The surface this binder covers is mostly helical, a strip of valine, cysteine, leucine and tyrosine side chains flanked by lysines and an arginine. It belongs to region 4 of sigma-70 from Weissella, part of a protein that guides RNA polymerase to promoters. The binder is a 66-residue minibinder that meets it with its second and third helices. Nothing here comes from the bench: structures and outcomes alike are computed.

Target sequence: MKRAEQLIKDYFNGRLDVNIKCSKLQMEYLKTDDDTKLKAYEAQKTAVDEVLSTLTPVQLQAITMHDKDNMTWQDISDKLGVKRYVLEDLKSKLLKGLNARLEA

Starting binder: SFAEMTPEERARNPDYALLEAIQSEAHAASLDRALDRIQAAFKANPGEGGRRRAKRGFDQFERALQ

A model of the two together, with the target as the first chain:
């Protein structure tokens, strides 16, 4: 779960996209055909895109508020009128789905 | 490893300043600007020396992201 949680954070804060850009520039400027890092980062981005695509608009809003905007589950619960345990269960299921894709 | 450095060693190390820049959600934009600087430096001097300098920059960048 820690790996998947960090990946979601890196996805939303832009670090994953910067890693992809860096890998592409390294291949171009250092004249290497080794795309192992690039392919791994792109697969990670695809995995997150896919699990997020399964969410309803309200679910995506909640995940974005938590993982992009750094709101606590309690703050999100108060703002959206959704019980905290529902939000935490949503996150747990999202992480399980992401882990399953990363392990495939 | 920056975690093994004393505060004084960290203060003298320009790579530690880059690591500190990575610690928030705004850090991605700062990292993107660092990549733009590496790219600009390489375009200004693309020979063997420029490629070695670019490699050191990318290595420092990757260590800062670990």
């Amino acid at each position: 779960m820690k790996r998947a949680e960090q990946l979601i954070k890196d996805y939303f804060n832009g670090r994953l996209d910067v890693n992809i850009k860096c890998s592409k520039l390294q291949m171009e400027y250092l004249k290497t055909d080794d795309d192992t890092k690039l392919k791994a980062y792109e697969a990670q981005k695809t995995a997150v895109d896919e699990v997020l695509s399964t969410l309803t608009p309200v679910q995506l809003q909640a995940i974005t508020m938590h993982d992009k905007d750094n709101m606590t589950w309690q703050d999100i619960s108060d703002k959206l009128g959704v019980k905290r345990y529902v939000l935490e269960d949503l996150k747990s299921k999202l992480l399980k789905g992401l882990n399953a894709r990363l392990e495939a | 490893s920056f975690a093994e450095m004393t505060p004084e060693e960290r203060a003298r190390n320009p790579d530690y300043a880059l690591l500190e820049a990575i610690q928030s959600e705004a850090h991605a934009a700062s990292l993107d600007r660092a990549l733009d600087r590496i790219q600009a430096a390489f375009k200004a001097n693309p020979g063997e020396g420029g490629r070695r300098r670019a490699k050191r920059g990318f290595d420092q960048f990757e260590r800062a992201l670990q």

Every swap is in the binder, and each step begins from the working design, the best so far.

## Step 1: Ala28Met/Asp32Tyr/Gln39Leu

On helix 2, Ala28 rests against target Gly14 and Arg15, Asp32 pairs with target Lys21, and Gln39 hydrogen-bonds to target Tyr29. How does Ala28Met/Asp32Tyr/Gln39Leu alter the interaction?

It is predicted to weaken, so the start stays. No reliable structure emerges, but losing two polar links while crowding a small alanine's space could explain it.

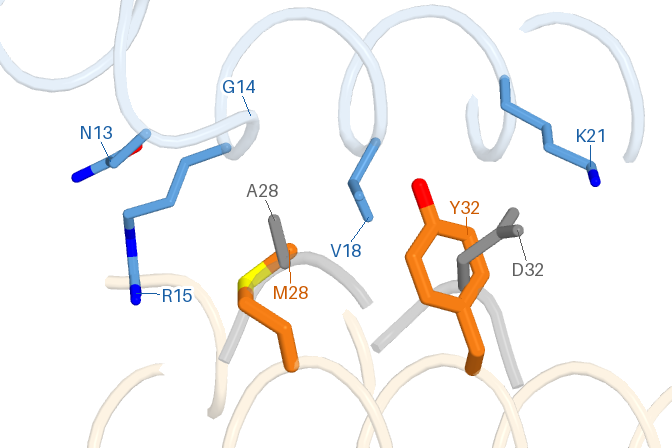
Ala28Met and Asp32Tyr near target Gly14, Arg15 and Lys21, with old side chains gray, new ones orange and target residues blue. In every panel, a dashed line is a polar contact in that particular model; the description keeps to bonds found in a majority of the models.

## Step 2: Leu35Ile/Asp36Ala/Lys55Tyr

Leu35 lies against target Lys21 and Cys22, Asp36 forms a salt bridge with that lysine, and Lys55 reaches from helix 3 to target Leu30. Does Leu35Ile/Asp36Ala/Lys55Tyr bind less tightly?

Yes, far less in the prediction. The variant cannot be placed with confidence. Alanine cannot keep the salt bridge, though either other swap may also hurt.

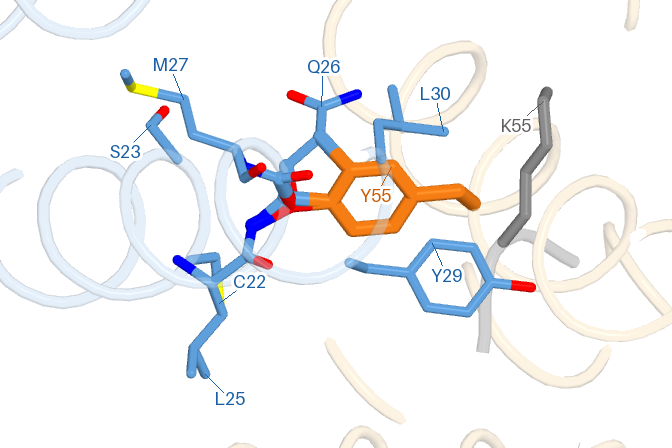
Lys55Tyr beside target Gln26, Tyr29 and Leu30.

## Step 3: Ala17Arg

Ala17, early in helix 2, has no lasting contact with the target. Do Ala17Arg and the working design bind about equally?

No, the variant is predicted to bind far better, and it becomes the working design. Arg17 hydrogen-bonds to the backbones and side chains of target His66 and Asn70, and binder Glu20 also bonds to that asparagine. Arginine's length and many donors probably engage a polar patch beyond alanine's reach.

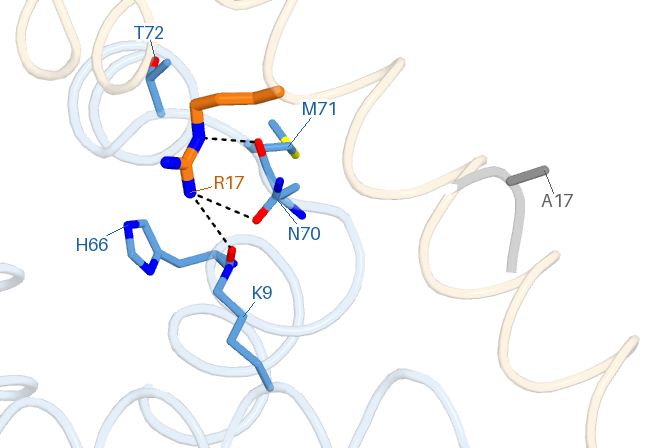
Ala17Arg near target His66, Asn70 and Thr72, with the old binder laid onto the new pose.

## Step 4: Asp36Pro/Arg51Trp

Asp36 pairs with target Lys21, while Arg51 on helix 3 lies along target Tyr29, Leu30 and the like-charged Lys31. What happens to binding with Asp36Pro/Arg51Trp?

Predicted binding falls sharply, with no dependable pose. Proline removes the acid and tends to break helices, a likely cause, although tryptophan's share is unknown.

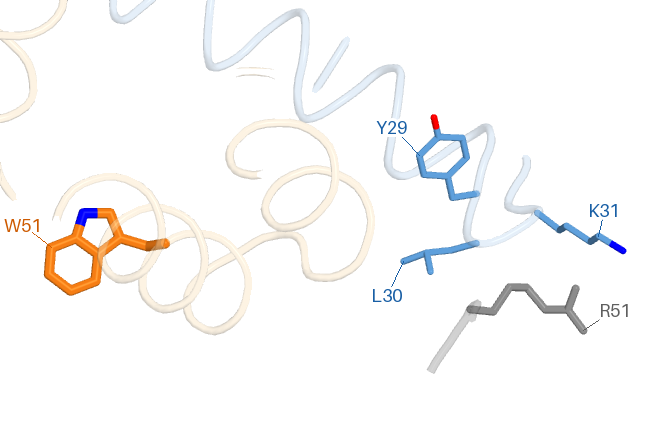
Arg51Trp, overlaid on the earlier pose, by target Tyr29, Leu30 and Lys31.

## Step 5: Pro14Asp/Leu35Phe/Phe58Val

Pro14 on helix 2 touches target Thr72, and Leu35 meets target Val18, Lys21 and Cys22. Phe58 on helix 3 nestles among target Cys22, Leu25, Gln26, Tyr29 and Leu30. What does Pro14Asp/Leu35Phe/Phe58Val do to the interaction?

The modelled interaction is greatly diminished and its geometry uncertain. Enlarging one central side chain while shrinking another may spoil the hydrophobic fit.

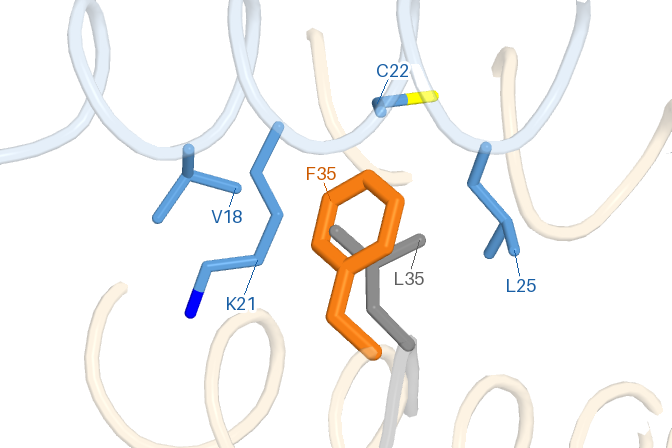
Leu35Phe among target Val18, Lys21, Cys22 and Leu25.

## Step 6: Glu25Tyr/Gln39Met

Glu25, on helix 2, leans on target Asn13, and Gln39 bonds to target Tyr29. Is it true that Glu25Tyr/Gln39Met loosens binding?

It is, and the computed loss is large. No trustworthy structure shows why, though both swaps put greasier groups where polar ones may be preferred.

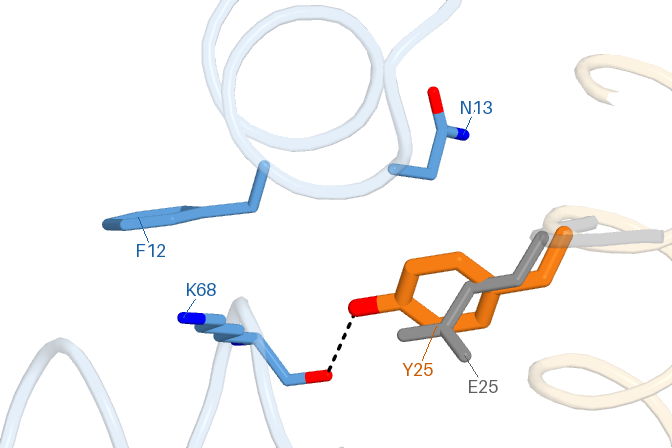
Glu25Tyr near target Phe12, Asn13 and Lys68.

## Step 7: Phe58Arg/Phe61Gly

Phe58 covers the patch around target Leu25, and Phe61, a turn along, touches target Val18 and Cys22. Is Phe58Arg/Phe61Gly a match for the working design?

No, it is expected to bind far worse, and it finds no convincing pose. One ring gives way to a charge and the other to a gap, probably dismantling the nonpolar contact.

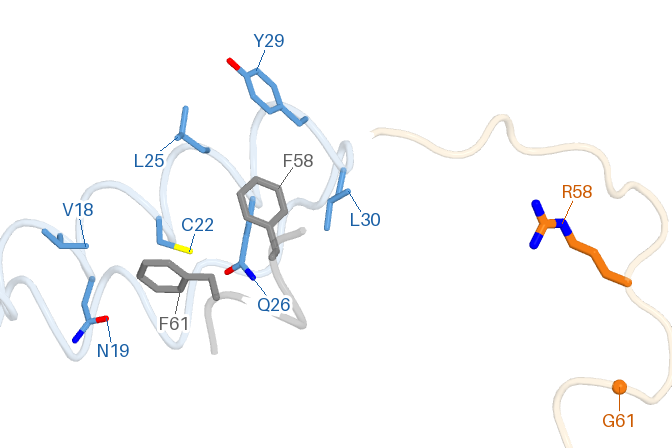
Phe58Arg/Phe61Gly, overlaid on the earlier pose, facing target Val18, Cys22, Leu25 and Tyr29.

## Step 8: Ser24Arg/Lys43Glu

On helix 2, Ser24 contacts target Asn13 and Lys43 grazes target Tyr29. Where does Ser24Arg/Lys43Glu take binding?

Predicted binding increases, and both swaps carry forward. Each keeps much the same contact. Elsewhere, binder Glu25 gains a salt bridge to target Lys68, while Arg17 lets go of target His66 and Ala21 of target Asn70. The new bridge may help, but the contacts offer no clear explanation.

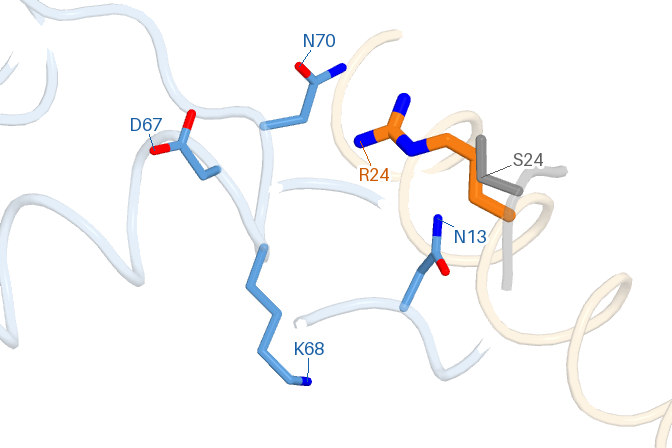
Ser24Arg near target Asn13, Lys68 and Asn70.

## Step 9: Glu4Asp/Ile22Arg/Leu65Gly

Neither Glu4, in a loop, nor Ile22, on helix 2, steadily touches the target. Leu65, near the end of helix 3, rests on target Arg15 and Asn19, its backbone bonding to the arginine. How does Glu4Asp/Ile22Arg/Leu65Gly change the interaction?

The computed interaction is enhanced, and all three join the working design. Arg22 forms a salt bridge with target Asp69, despite lying near target Lys68. Gly65 keeps the backbone bond, and binder Leu31 now meets target Arg15. The charge pair is a plausible contributor, though no swap is isolated.

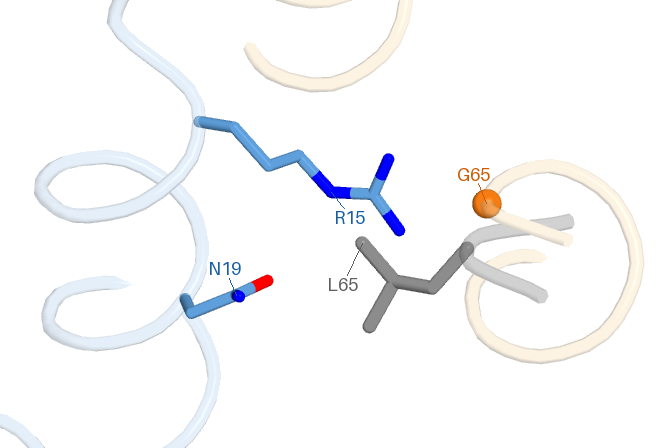
Leu65Gly beside target Arg15 and Asn19.

## Step 10: Arg51Lys/Glu62Ile

Arg51 lies on target Tyr29 and Leu30, and Glu62, also on helix 3, pairs with target Lys37. Does Arg51Lys/Glu62Ile hold the target less tightly?

Yes, much less, by prediction. Lys51 retains only target Leu30, and Ile62 merely brushes target Cys22 and Gln26. The lost salt bridge and reduced packing probably outweigh a new contact between binder Leu35 and target Leu25.

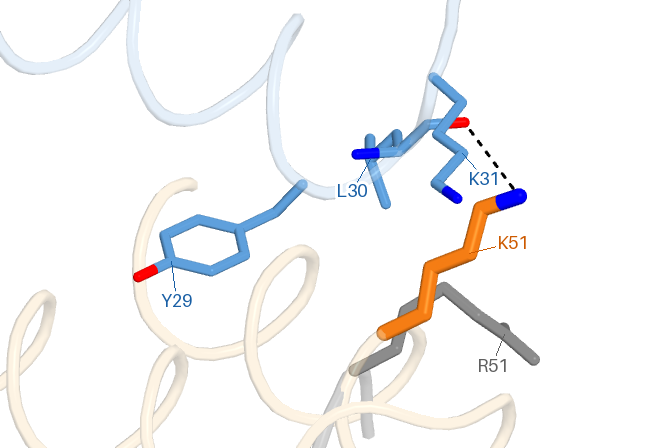
Arg51Lys next to target Tyr29, Leu30 and Lys31.

## Step 11: Lys55Met/Phe58Thr

Lys55 touches target Leu30, bordering the patch under Phe58. Would Lys55Met/Phe58Thr bind about as well as the working design?

No, it is modelled as far worse, with no reliable placement. Threonine is small, polar and a poor helix former, so it is the likelier culprit, but methionine cannot be cleared.

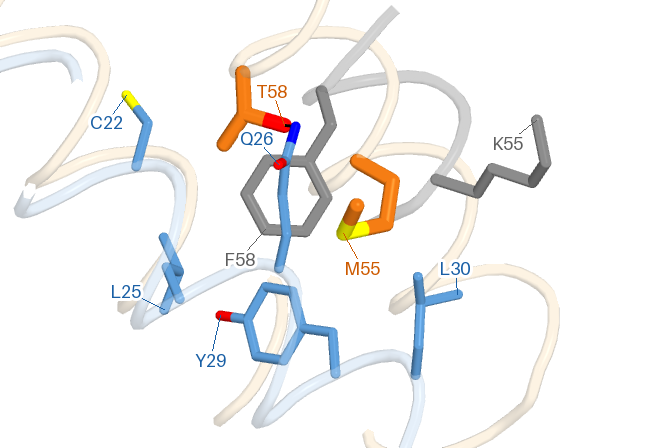
Lys55Met/Phe58Thr opposite target Leu25, Gln26, Tyr29 and Leu30.

## Step 12: Phe58Leu

The Phe58 ring stretches from target Cys22 to Leu30. What happens with Phe58Leu alone, which stays hydrophobic?

Binding is predicted to decrease. Leucine keeps target Leu25 and Gln26 but misses Cys22, Tyr29 and Leu30, and binder Arg51 also loses that last contact. Binder Leu35 and Gln39 pick up target Leu25, apparently too little compensation. The ring's breadth seems to matter along with its greasiness.

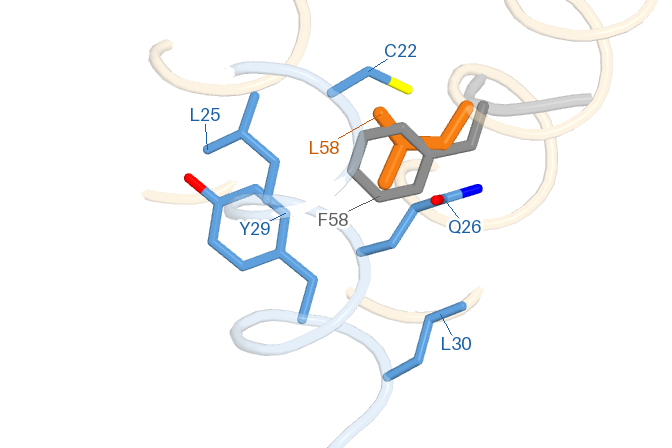
Phe58Leu against target Cys22, Leu25, Gln26, Tyr29 and Leu30.

## Step 13: His27Glu

His27, on helix 2, only skims target Arg15. How does His27Glu affect the interaction?

It leaves the predicted interaction essentially unaltered, and histidine stays. Glutamate skims the same arginine without forming a salt bridge, suggesting that an opposite charge nearby achieves little unless the groups actually meet.

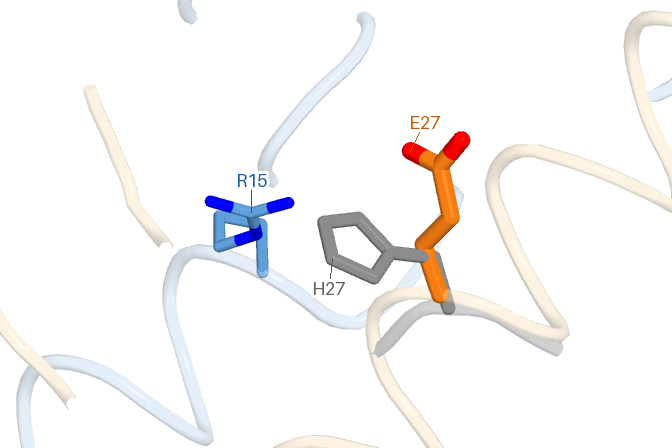
His27Glu beside target Arg15.

## Step 14: Ala21Glu

Ala21 sits against target Asp69, one turn from binder Arg17. Is Ala21Glu a weaker binder?

Yes, in the prediction. Glu21 gains a salt bridge to target Lys9 and presses on target Asn70, but Arg17 loses packing and hydrogen bonds with that asparagine. The new contact appears to displace a more valuable one.

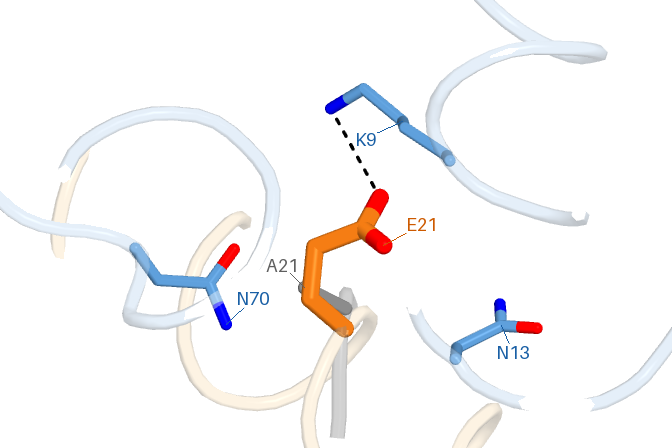
Ala21Glu near target Lys9, Asn13 and Asn70, with the old binder laid onto the new pose.

## Step 15: Arg22Glu/Phe58Leu

Arg22 pairs with target Asp69, and Phe58 spans the hydrophobic patch. Does Arg22Glu/Phe58Leu leave binding about equal?

No, computed binding is worse. Glu22 finds no steady partner, perhaps repelled by the aspartate, and Leu58 again reaches only target Leu25 and Gln26. Since Phe58Leu loses ground alone, the cost of the charge reversal is unclear.

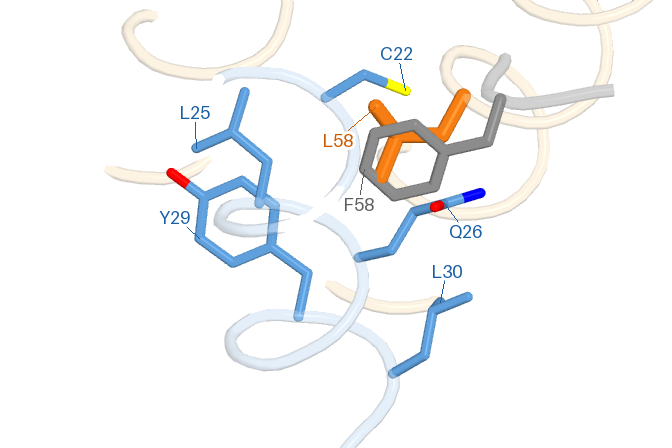
Phe58Leu with target Cys22, Leu25, Gln26, Tyr29 and Leu30.

## Step 16: Ala21Tyr/Arg51Tyr/Gly65Glu

Ala21 touches target Asp69, Arg51 covers target Tyr29 and Leu30, and Gly65 bonds to target Arg15. What becomes of binding with Ala21Tyr/Arg51Tyr/Gly65Glu?

It is predicted to drop steeply, leaving no credible pose. Tyrosine at 21 might disturb binder Arg17, as glutamate seems to, but the three effects cannot be separated.

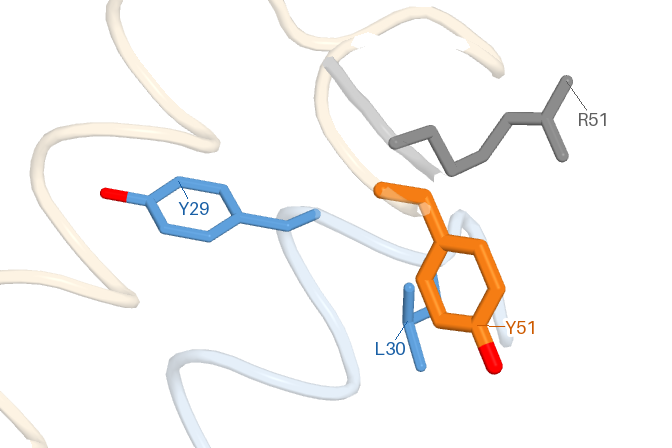
Arg51Tyr, overlaid on the earlier pose, by target Tyr29 and Leu30.

## Step 17: Leu35Pro/Gln39Ala/Phe58Leu

Leu35 contacts target Lys21 and Cys22, while Gln39 and Phe58 share target Tyr29. How does Leu35Pro/Gln39Ala/Phe58Leu alter the interaction?

The modelled interaction is much diminished and the placement unresolved. A mid-helix proline and a shortened side chain at 39 probably compound the loss of the ring.

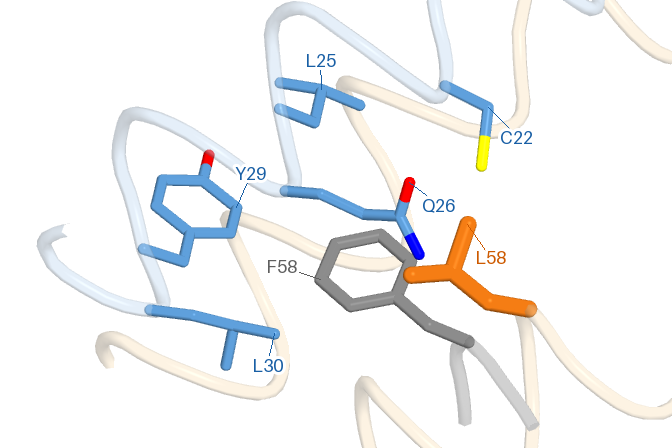
Phe58Leu, overlaid on the earlier pose, near target Cys22, Leu25 and Tyr29.

## What this target wants

The best design carries Glu4Asp/Ala17Arg/Ile22Arg/Ser24Arg/Lys43Glu/Leu65Gly. It is predicted to bind far better than the start, with a confidently modelled interface.

Its sequence: SFADMTPEERARNPDYRLLEARQREAHAASLDRALDRIQAAFEANPGEGGRRRAKRGFDQFERAGQ

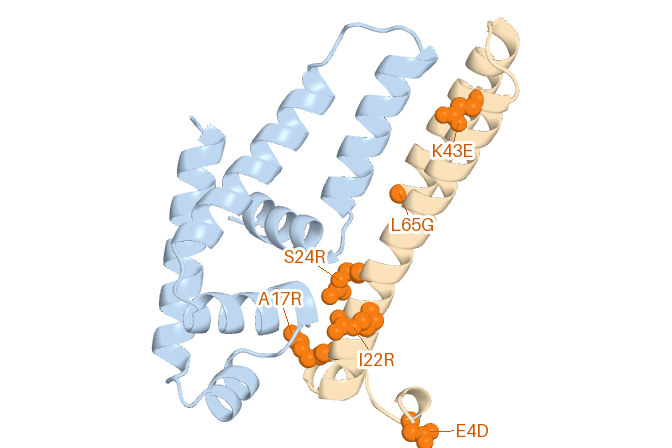
The final complex, with the target pale blue, the binder pale orange and side chains that differ from the start as orange spheres.

The predictions favor a hydrophobic center on the binder: a broad ring at 58, where even leucine falls short, with Leu35 and Phe61 around target Cys22. They also favor arginine at 17, bonding to target Asn70, and a small residue at 21 that leaves it room.

The evidence for the rim comes from combined swaps and is less certain. It favors acids at binder 32 and 36 for target Lys21, at 62 for target Lys37 and at 25 for target Lys68, plus arginine at 22 for target Asp69. Binder Gln39 and Arg51 are best kept against target Tyr29.

The predictions argue against shrinking or charging the central rings, putting proline in the middle of helix 2, removing paired acids, and buying a new salt bridge at the expense of existing hydrogen bonds.